# Reshaping a minibinder for citrate lyase holo-[acyl-carrier protein] synthase

The target, citrate lyase holo-[acyl-carrier protein] synthase from Clostridiaceae: MIKILEDREKRYEEILSLIKQSRGTVLCAKINYPGTNKNTKHSQKAFCILRKEIYNEFKKSIIKEKILNGYDGESMLLIIDLPEEEVKKRSIFLELNHPLGRIFDIDVYDKNGEPLSRKQFGFSERQCIVCNRSARECIINKSHSIDEVIEIINNAVEEYGEGYEK

The starting binder, 67 residues long: SEEEALEEIFEIFDLFSAEEQFEQAKELVAILKKEKGLSKEMKIKIVKAYFNDVPSEQIEKYFKEVQ

The site combined two hydrophobic patches on the target, one around Met1, Ile4 and Leu5 and another around Ile139, Ile140 and Ile146, with charged residues such as Arg8, Lys88 and Arg126. The binder's first helix reached both patches, its second lay along target residues 114 to 118, and a later loop faced target Arg8.

All structures and effects described here were predicted, and none was measured. In each round, a script made substitutions in the binder, and the result was compared with the running best.

## Charged partners across the site

Round 1 put lysine in place of Ile12, tyrosine in place of Asp14 and arginine in place of Gln58. Predicted binding was weaker. Ile12 had rested against target Lys142, Asp14 had formed salt bridges with target Arg8 and Lys38, and Gln58 had hydrogen-bonded to target Glu114. The variant could not be placed reliably, but adding positive charge and removing an acid near basic residues may have hurt.

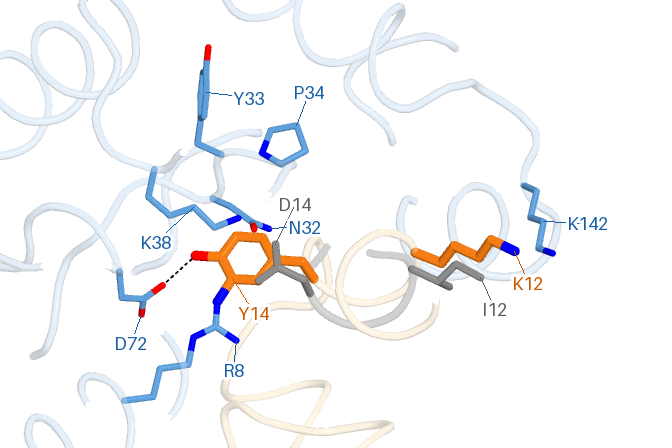
Tyrosine in place of Asp14 and lysine in place of Ile12, with old side chains gray, new ones orange, and target residues including Arg8, Lys38 and Lys142 blue. Here and below, any dashes link polar atoms that lie close in one sampled model; the discussion ignores those that don't recur across predictions.

In round 2, glutamine in place of Glu23, asparagine in place of Lys48 and methionine in place of Asn52 were predicted to impair binding. Lys48 had paired with target Glu9, and Asn52 had hydrogen-bonded to target Arg8. Their replacements were chemically ill suited to those roles, though the new contacts remained uncertain.

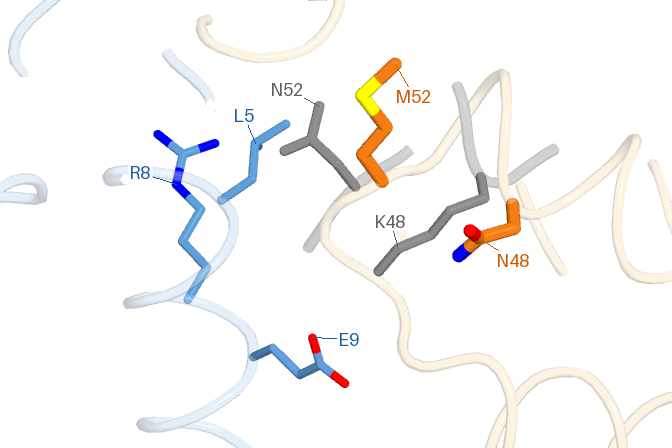
Methionine in place of Asn52 and asparagine in place of Lys48, near target Leu5, Arg8 and Glu9.

Round 3 tried alanine in place of Ile12 and aspartate in place of Phe22, and predicted binding was much weaker. No dependable arrangement emerged. Both substitutions removed hydrophobic bulk, which had covered target Lys142 and Pro115, respectively.

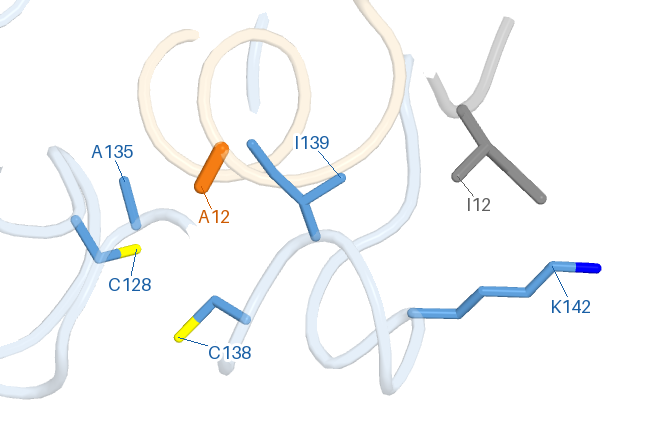
Alanine in place of Ile12, overlaid on the earlier pose beside target Ile139 and Lys142.

Glutamate in place of Asp14 and aspartate in place of Glu19, in round 4, were predicted to impair binding severely. Besides Asp14's salt bridges, this put at risk Glu19's bridge to target Lys88 and its hydrogen bond to the backbone of target Arg118. The resulting pose was uncertain, but with charge preserved, side-chain length probably mattered at one or both positions.

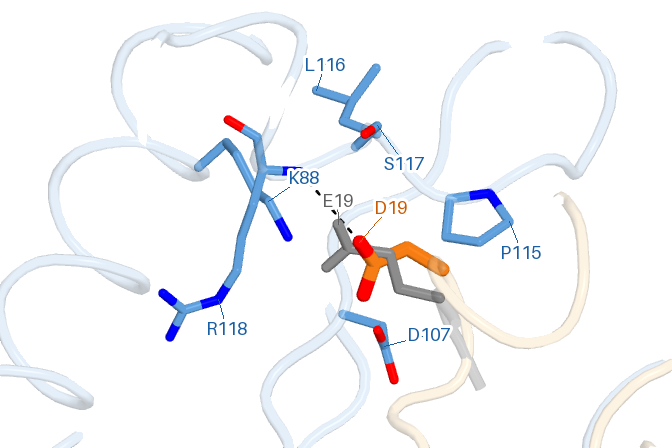
Aspartate in place of Glu19, near target Lys88, Asp107 and Arg118.

## Loop position 53 and the end of the first helix

Round 5 put glutamine in place of Asp53. Predicted binding was stronger, and this became the running best. The aspartate had bridged to target Arg8 and Arg11 while sitting near the like-charged target Asp72, whereas glutamine simply lay against Arg8. Those salt bridges were apparently dispensable.

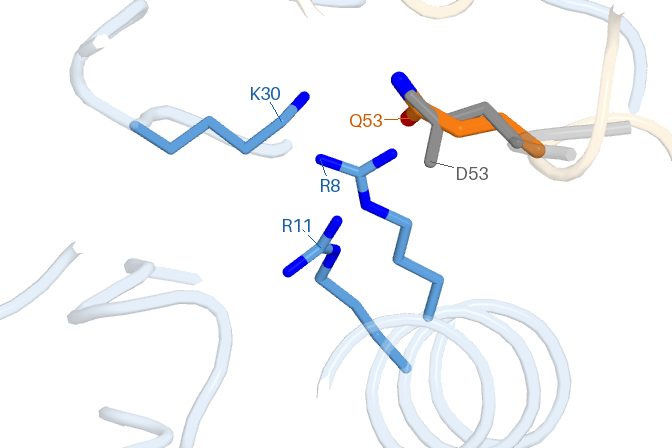
Glutamine in place of Asp53, with target Arg8, Arg11 and Lys30.

Round 6 combined glutamine in place of Glu11, isoleucine in place of Leu15 and lysine in place of Phe22, and was predicted to impair binding. Positions 11 and 15 kept their partners. Lys22 gave up the ring's contact with target Tyr12 and paired with target Glu114, while binder Lys26 lost its own bridge to that acid. The new charge may merely have displaced an existing one.

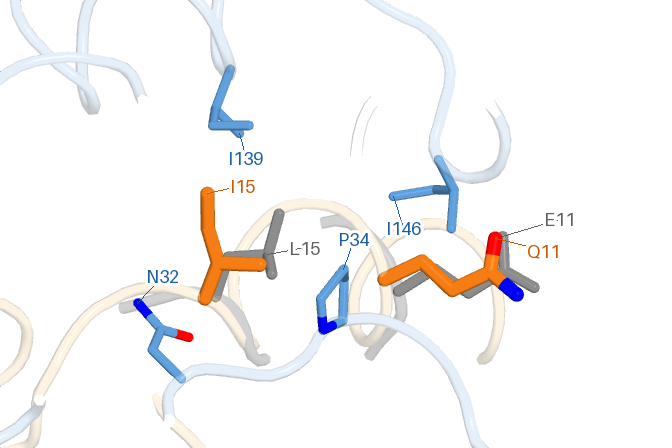
Isoleucine in place of Leu15 and glutamine in place of Glu11, beside target Pro34, Ile139 and Ile146.

With phenylalanine in place of Leu15 and tyrosine in place of Phe16 in round 7, predicted binding was far weaker. Leu15 had nestled against target Pro34 and Ile139, and Phe16 against target Arg136, Ile139 and Ile140. The larger side chains may have crowded this patch, although no trustworthy pose was available to show it.

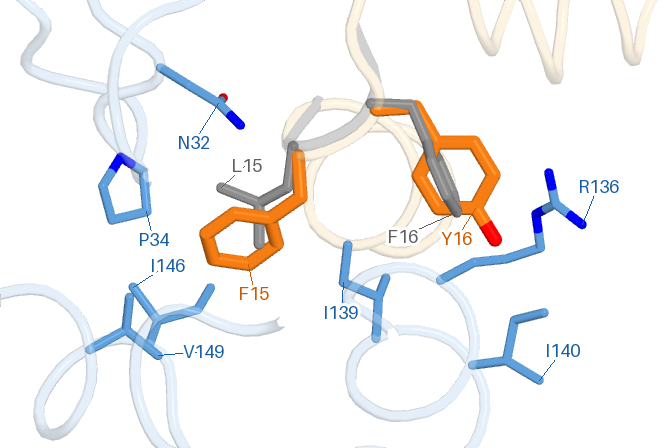
Phenylalanine in place of Leu15 and tyrosine in place of Phe16, near target Pro34, Arg136, Ile139 and Ile140.

Round 8 introduced methionine in place of Phe10, glutamine in place of Leu15 and glutamate in place of Gln53. The set was predicted to improve binding and was carried forward. Met10 still covered target Met1, Ile4 and Leu5. Gln15 kept the backbone hydrogen bonds to target Asn32 and Arg126, while trading contact with target Pro34 for Ile146. Glu53 bridged to target Arg8, Arg11 and Lys30, despite nearby Asp72. No substitution could be credited alone.

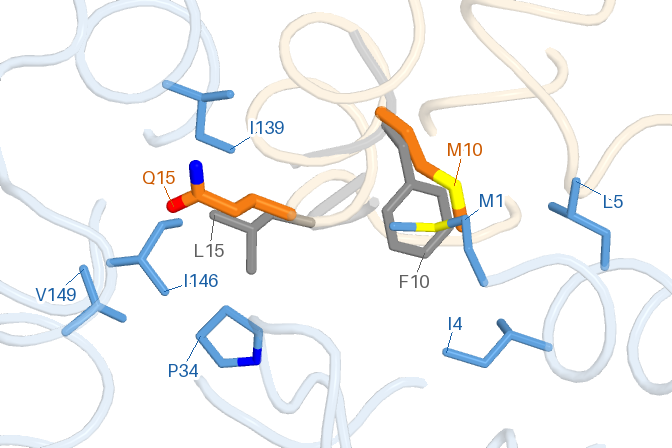
Glutamine in place of Leu15 and methionine in place of Phe10, with target Met1, Ile4, Leu5, Ile139 and Ile146.

In round 9, valine in place of Asn52 and glutamine in place of Glu53 made predicted binding weaker. Valine still touched target Leu5 but lost the hydrogen bond to target Arg8, and position 53 lost its salt bridges. Removing these polar contacts together may have loosened the loop's hold.

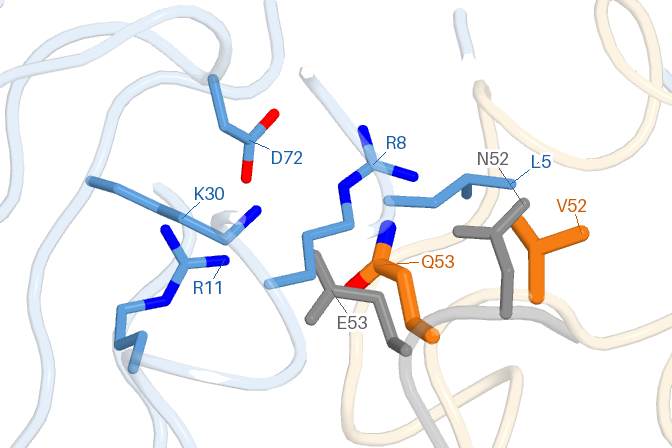
Glutamine in place of Glu53 and valine in place of Asn52, near target Leu5, Arg8, Arg11 and Lys30.

Round 10 paired glutamine in place of Glu53 with alanine in place of Val54. Predicted binding was about the same, so the running best stood. Gln53 settled against target Tyr12 and Pro115, and position 54 had no lasting contact before or after. The salt bridges again looked optional, casting suspicion on Val52 in the previous round.

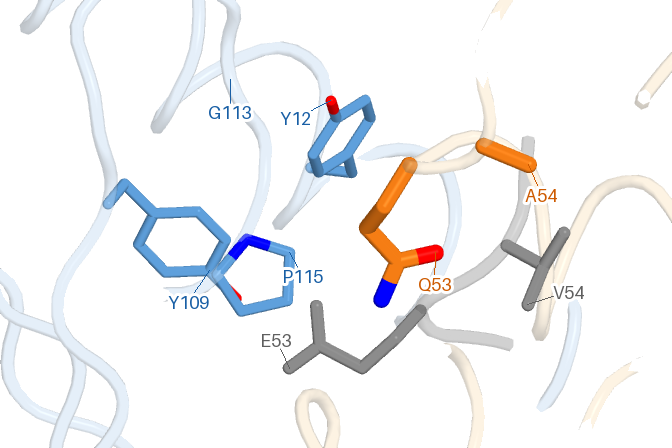
Glutamine in place of Glu53 and alanine in place of Val54, with the old binder overlaid on the new pose near target Tyr12 and Pro115.

## The second helix and its surroundings

Alanine in place of Glu11, glutamine in place of Phe22 and glutamate in place of Ser56 followed in round 11. Predicted binding was much weaker, and the binder's placement was unclear. Glu11 had leaned on target Ile146 and Phe22 on target Tyr12 and Pro115, while Ser56 had no regular partner. Lost packing was a plausible cause.

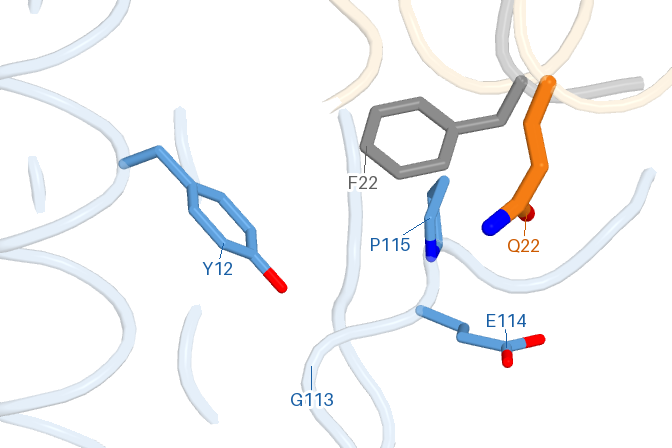
Glutamine in place of Phe22, beside target Tyr12, Glu114 and Pro115.

Round 12 put glycine in place of Ala18 and leucine in place of Phe63. The pair was predicted to improve binding greatly and entered the running best. Gly18 kept the backbone hydrogen bond to target Asp105, and position 63 stayed off the interface. Elsewhere, binder Leu6 and Glu7 gained contacts with target Met1 and Thr36, respectively, while binder Asp14 lost its bridge to target Arg8 and gained a backbone hydrogen bond to target Asn32. The smaller residues may have let the binder settle differently, but their contributions were not separated.

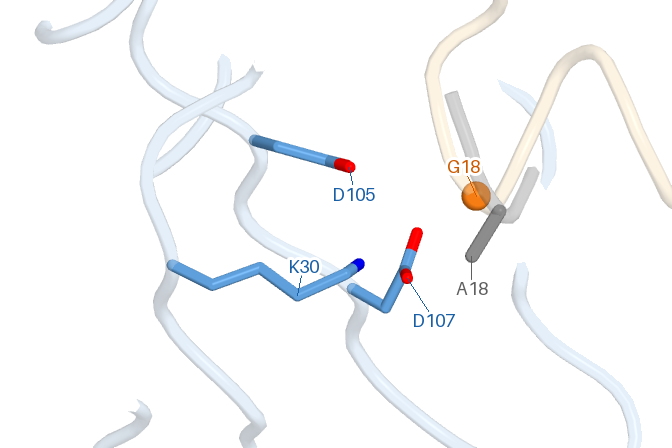
Glycine in place of Ala18, near target Lys30, Asp105 and Asp107.

In round 13, valine in place of Ala5, proline in place of Ala30 and glutamine in place of Glu53 left predicted binding far weaker. Glu53 by now lay against target Tyr12 and Pro115, as did its replacement, and the other positions had no persistent target contact. Proline, which lacks the backbone hydrogen a helix relies on, may have distorted the second helix.

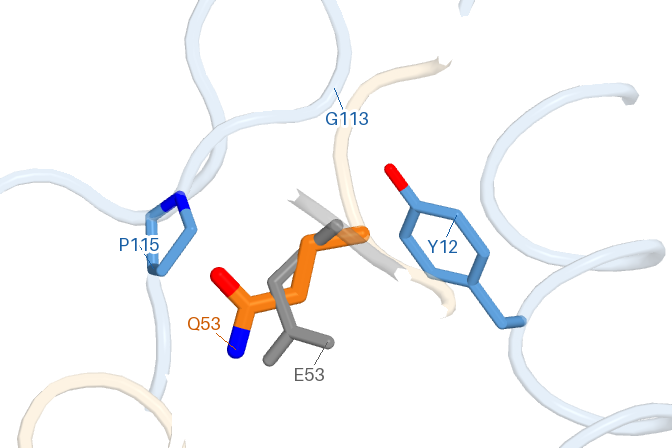
Glutamine in place of Glu53, with target Tyr12, Gly113 and Pro115.

## Positions in and around the binding face

Round 14 tested glycine in place of Ser1 and alanine in place of Val54. Predicted binding was essentially unchanged, and neither was kept. Neither position engaged the target consistently, before or after.

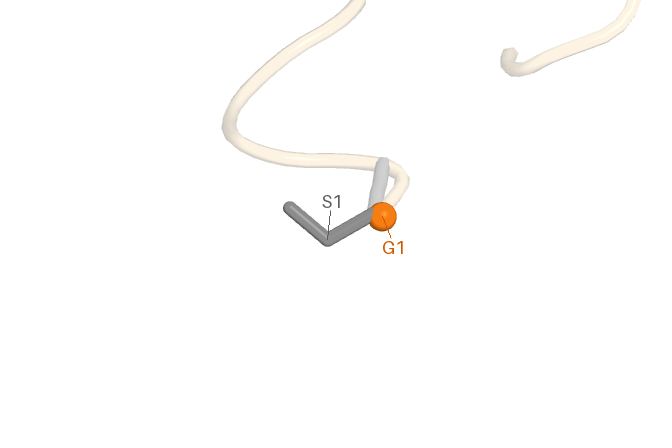
Glycine in place of Ser1, with no target residue near enough to draw.

Histidine in place of Phe13, alone in round 15, was predicted to impair binding sharply. Phe13 had touched target Ile140 in the starting design, but neither ring held a stable target contact here. Even so, the binder shifted and lost contacts with target Met1, Thr36 and Ile146. Phenylalanine may have supported the binder's own fold better than the more polar histidine.

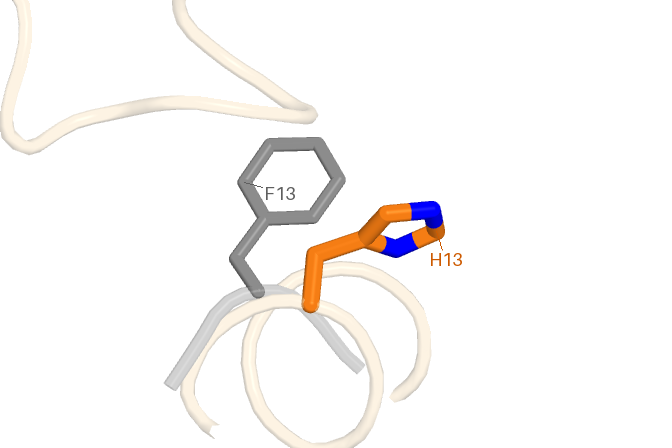
Histidine in place of Phe13, with no target residue in drawing range.

Round 16 brought leucine in place of Gly18, alanine in place of Glu19 and arginine in place of Tyr50. Predicted binding was much weaker. In a shifted pose, Leu18 lay against target Asp107, Tyr109 and Pro115 without the hydrogen bond to Asp105. Ala19 lost the polar links to target Lys88, Asp107 and Arg118, and Arg50 lost tyrosine's contacts with target Leu5 and Arg8. The new packing apparently could not compensate.

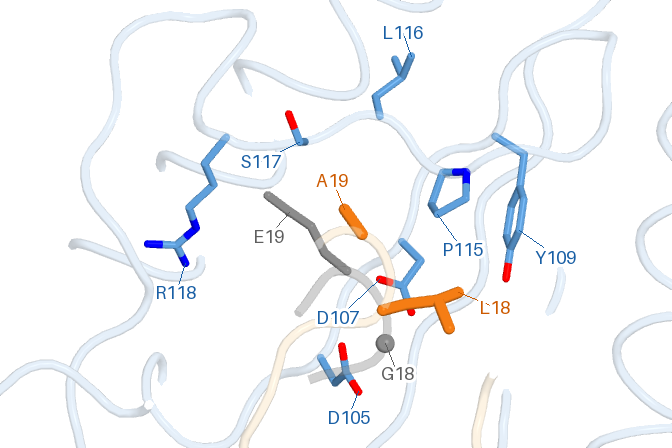
Alanine in place of Glu19 and leucine in place of Gly18, near target Asp105, Asp107, Pro115 and Arg118.

Tyrosine in place of Glu7 and aspartate in place of both Ser17 and Gln24, in round 17, were predicted to impair binding heavily. Glu7 had contacted target Met1 and Thr36, Gln24 had met target Arg136, and Ser17 had only grazed target Asn32, Asp105 and Arg126. Repulsion between binder Asp17 and target Asp105 was possible, but the complex was too uncertain to tell.

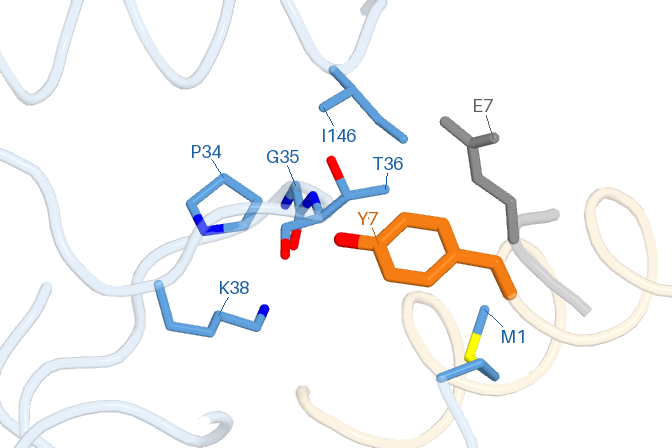
Tyrosine in place of Glu7, beside target Met1, Thr36 and Lys38.

Round 18 put valine in place of Asn52 and alanine in place of Val54, and predicted binding was far weaker. Position 52 still touched target Tyr12 and position 54 remained unengaged, so local contacts did not explain it. Farther away, binder Phe16 and Gln21 lost hydrogen bonds to target Asn32 and Arg8, respectively. Since Ala54 had appeared in neutral rounds, Val52 was the likelier cause.

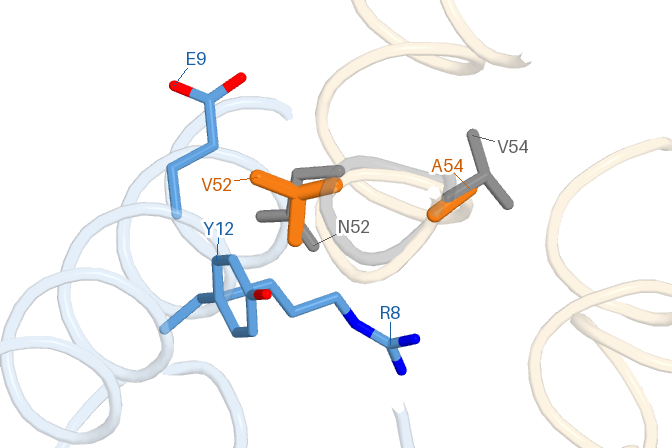
Valine in place of Asn52 and alanine in place of Val54, near target Arg8, Glu9 and Tyr12.

## The whole interface

The overall best design came from round 12, with far stronger predicted binding than the start. It carried Met10, Gln15, Gly18, Glu53 and Leu63.

Its sequence: SEEEALEEIMEIFDQFSGEEQFEQAKELVAILKKEKGLSKEMKIKIVKAYFNEVPSEQIEKYLKEVQ

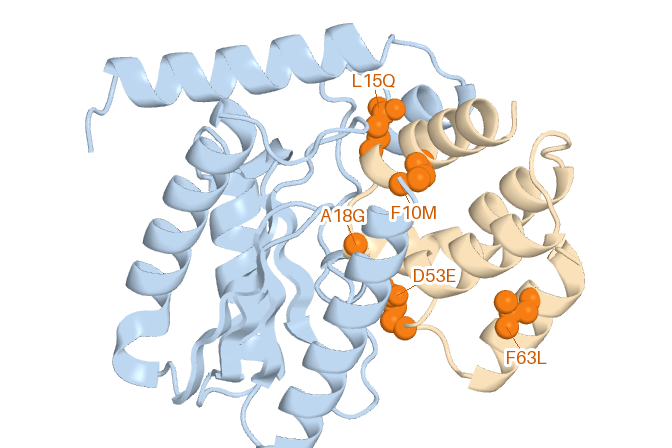
The final complex, with the target pale blue, the binder pale orange and side chains that differ from the start as orange spheres.

The predictions favored a binder that covered the target's hydrophobic surfaces: Met10 on target Met1, Ile4 and Leu5, Tyr50 on target Leu5, Phe16 on target Ile139 and Ile140, and Phe22 on target Pro115. Between these, binder residues 14 to 19 supplied backbone hydrogen bonds, with aspartate at 14 reaching target Lys38 and glutamate at 19 reaching target Lys88. Glutamine at 15, glycine at 18 and leucine at 63 were favored in combination with other changes. Phenylalanine at 13 and probably asparagine at 52 were worth keeping, while position 53 accepted glutamine or glutamate.

The predictions disfavored added bulk at binder positions 15, 16 and 18, polar replacements for Phe22, loss of Ile12, altered acids at 14 and 19, and proline within the second helix. Most of those changes came in groups, so each is a caution inferred from shared outcomes.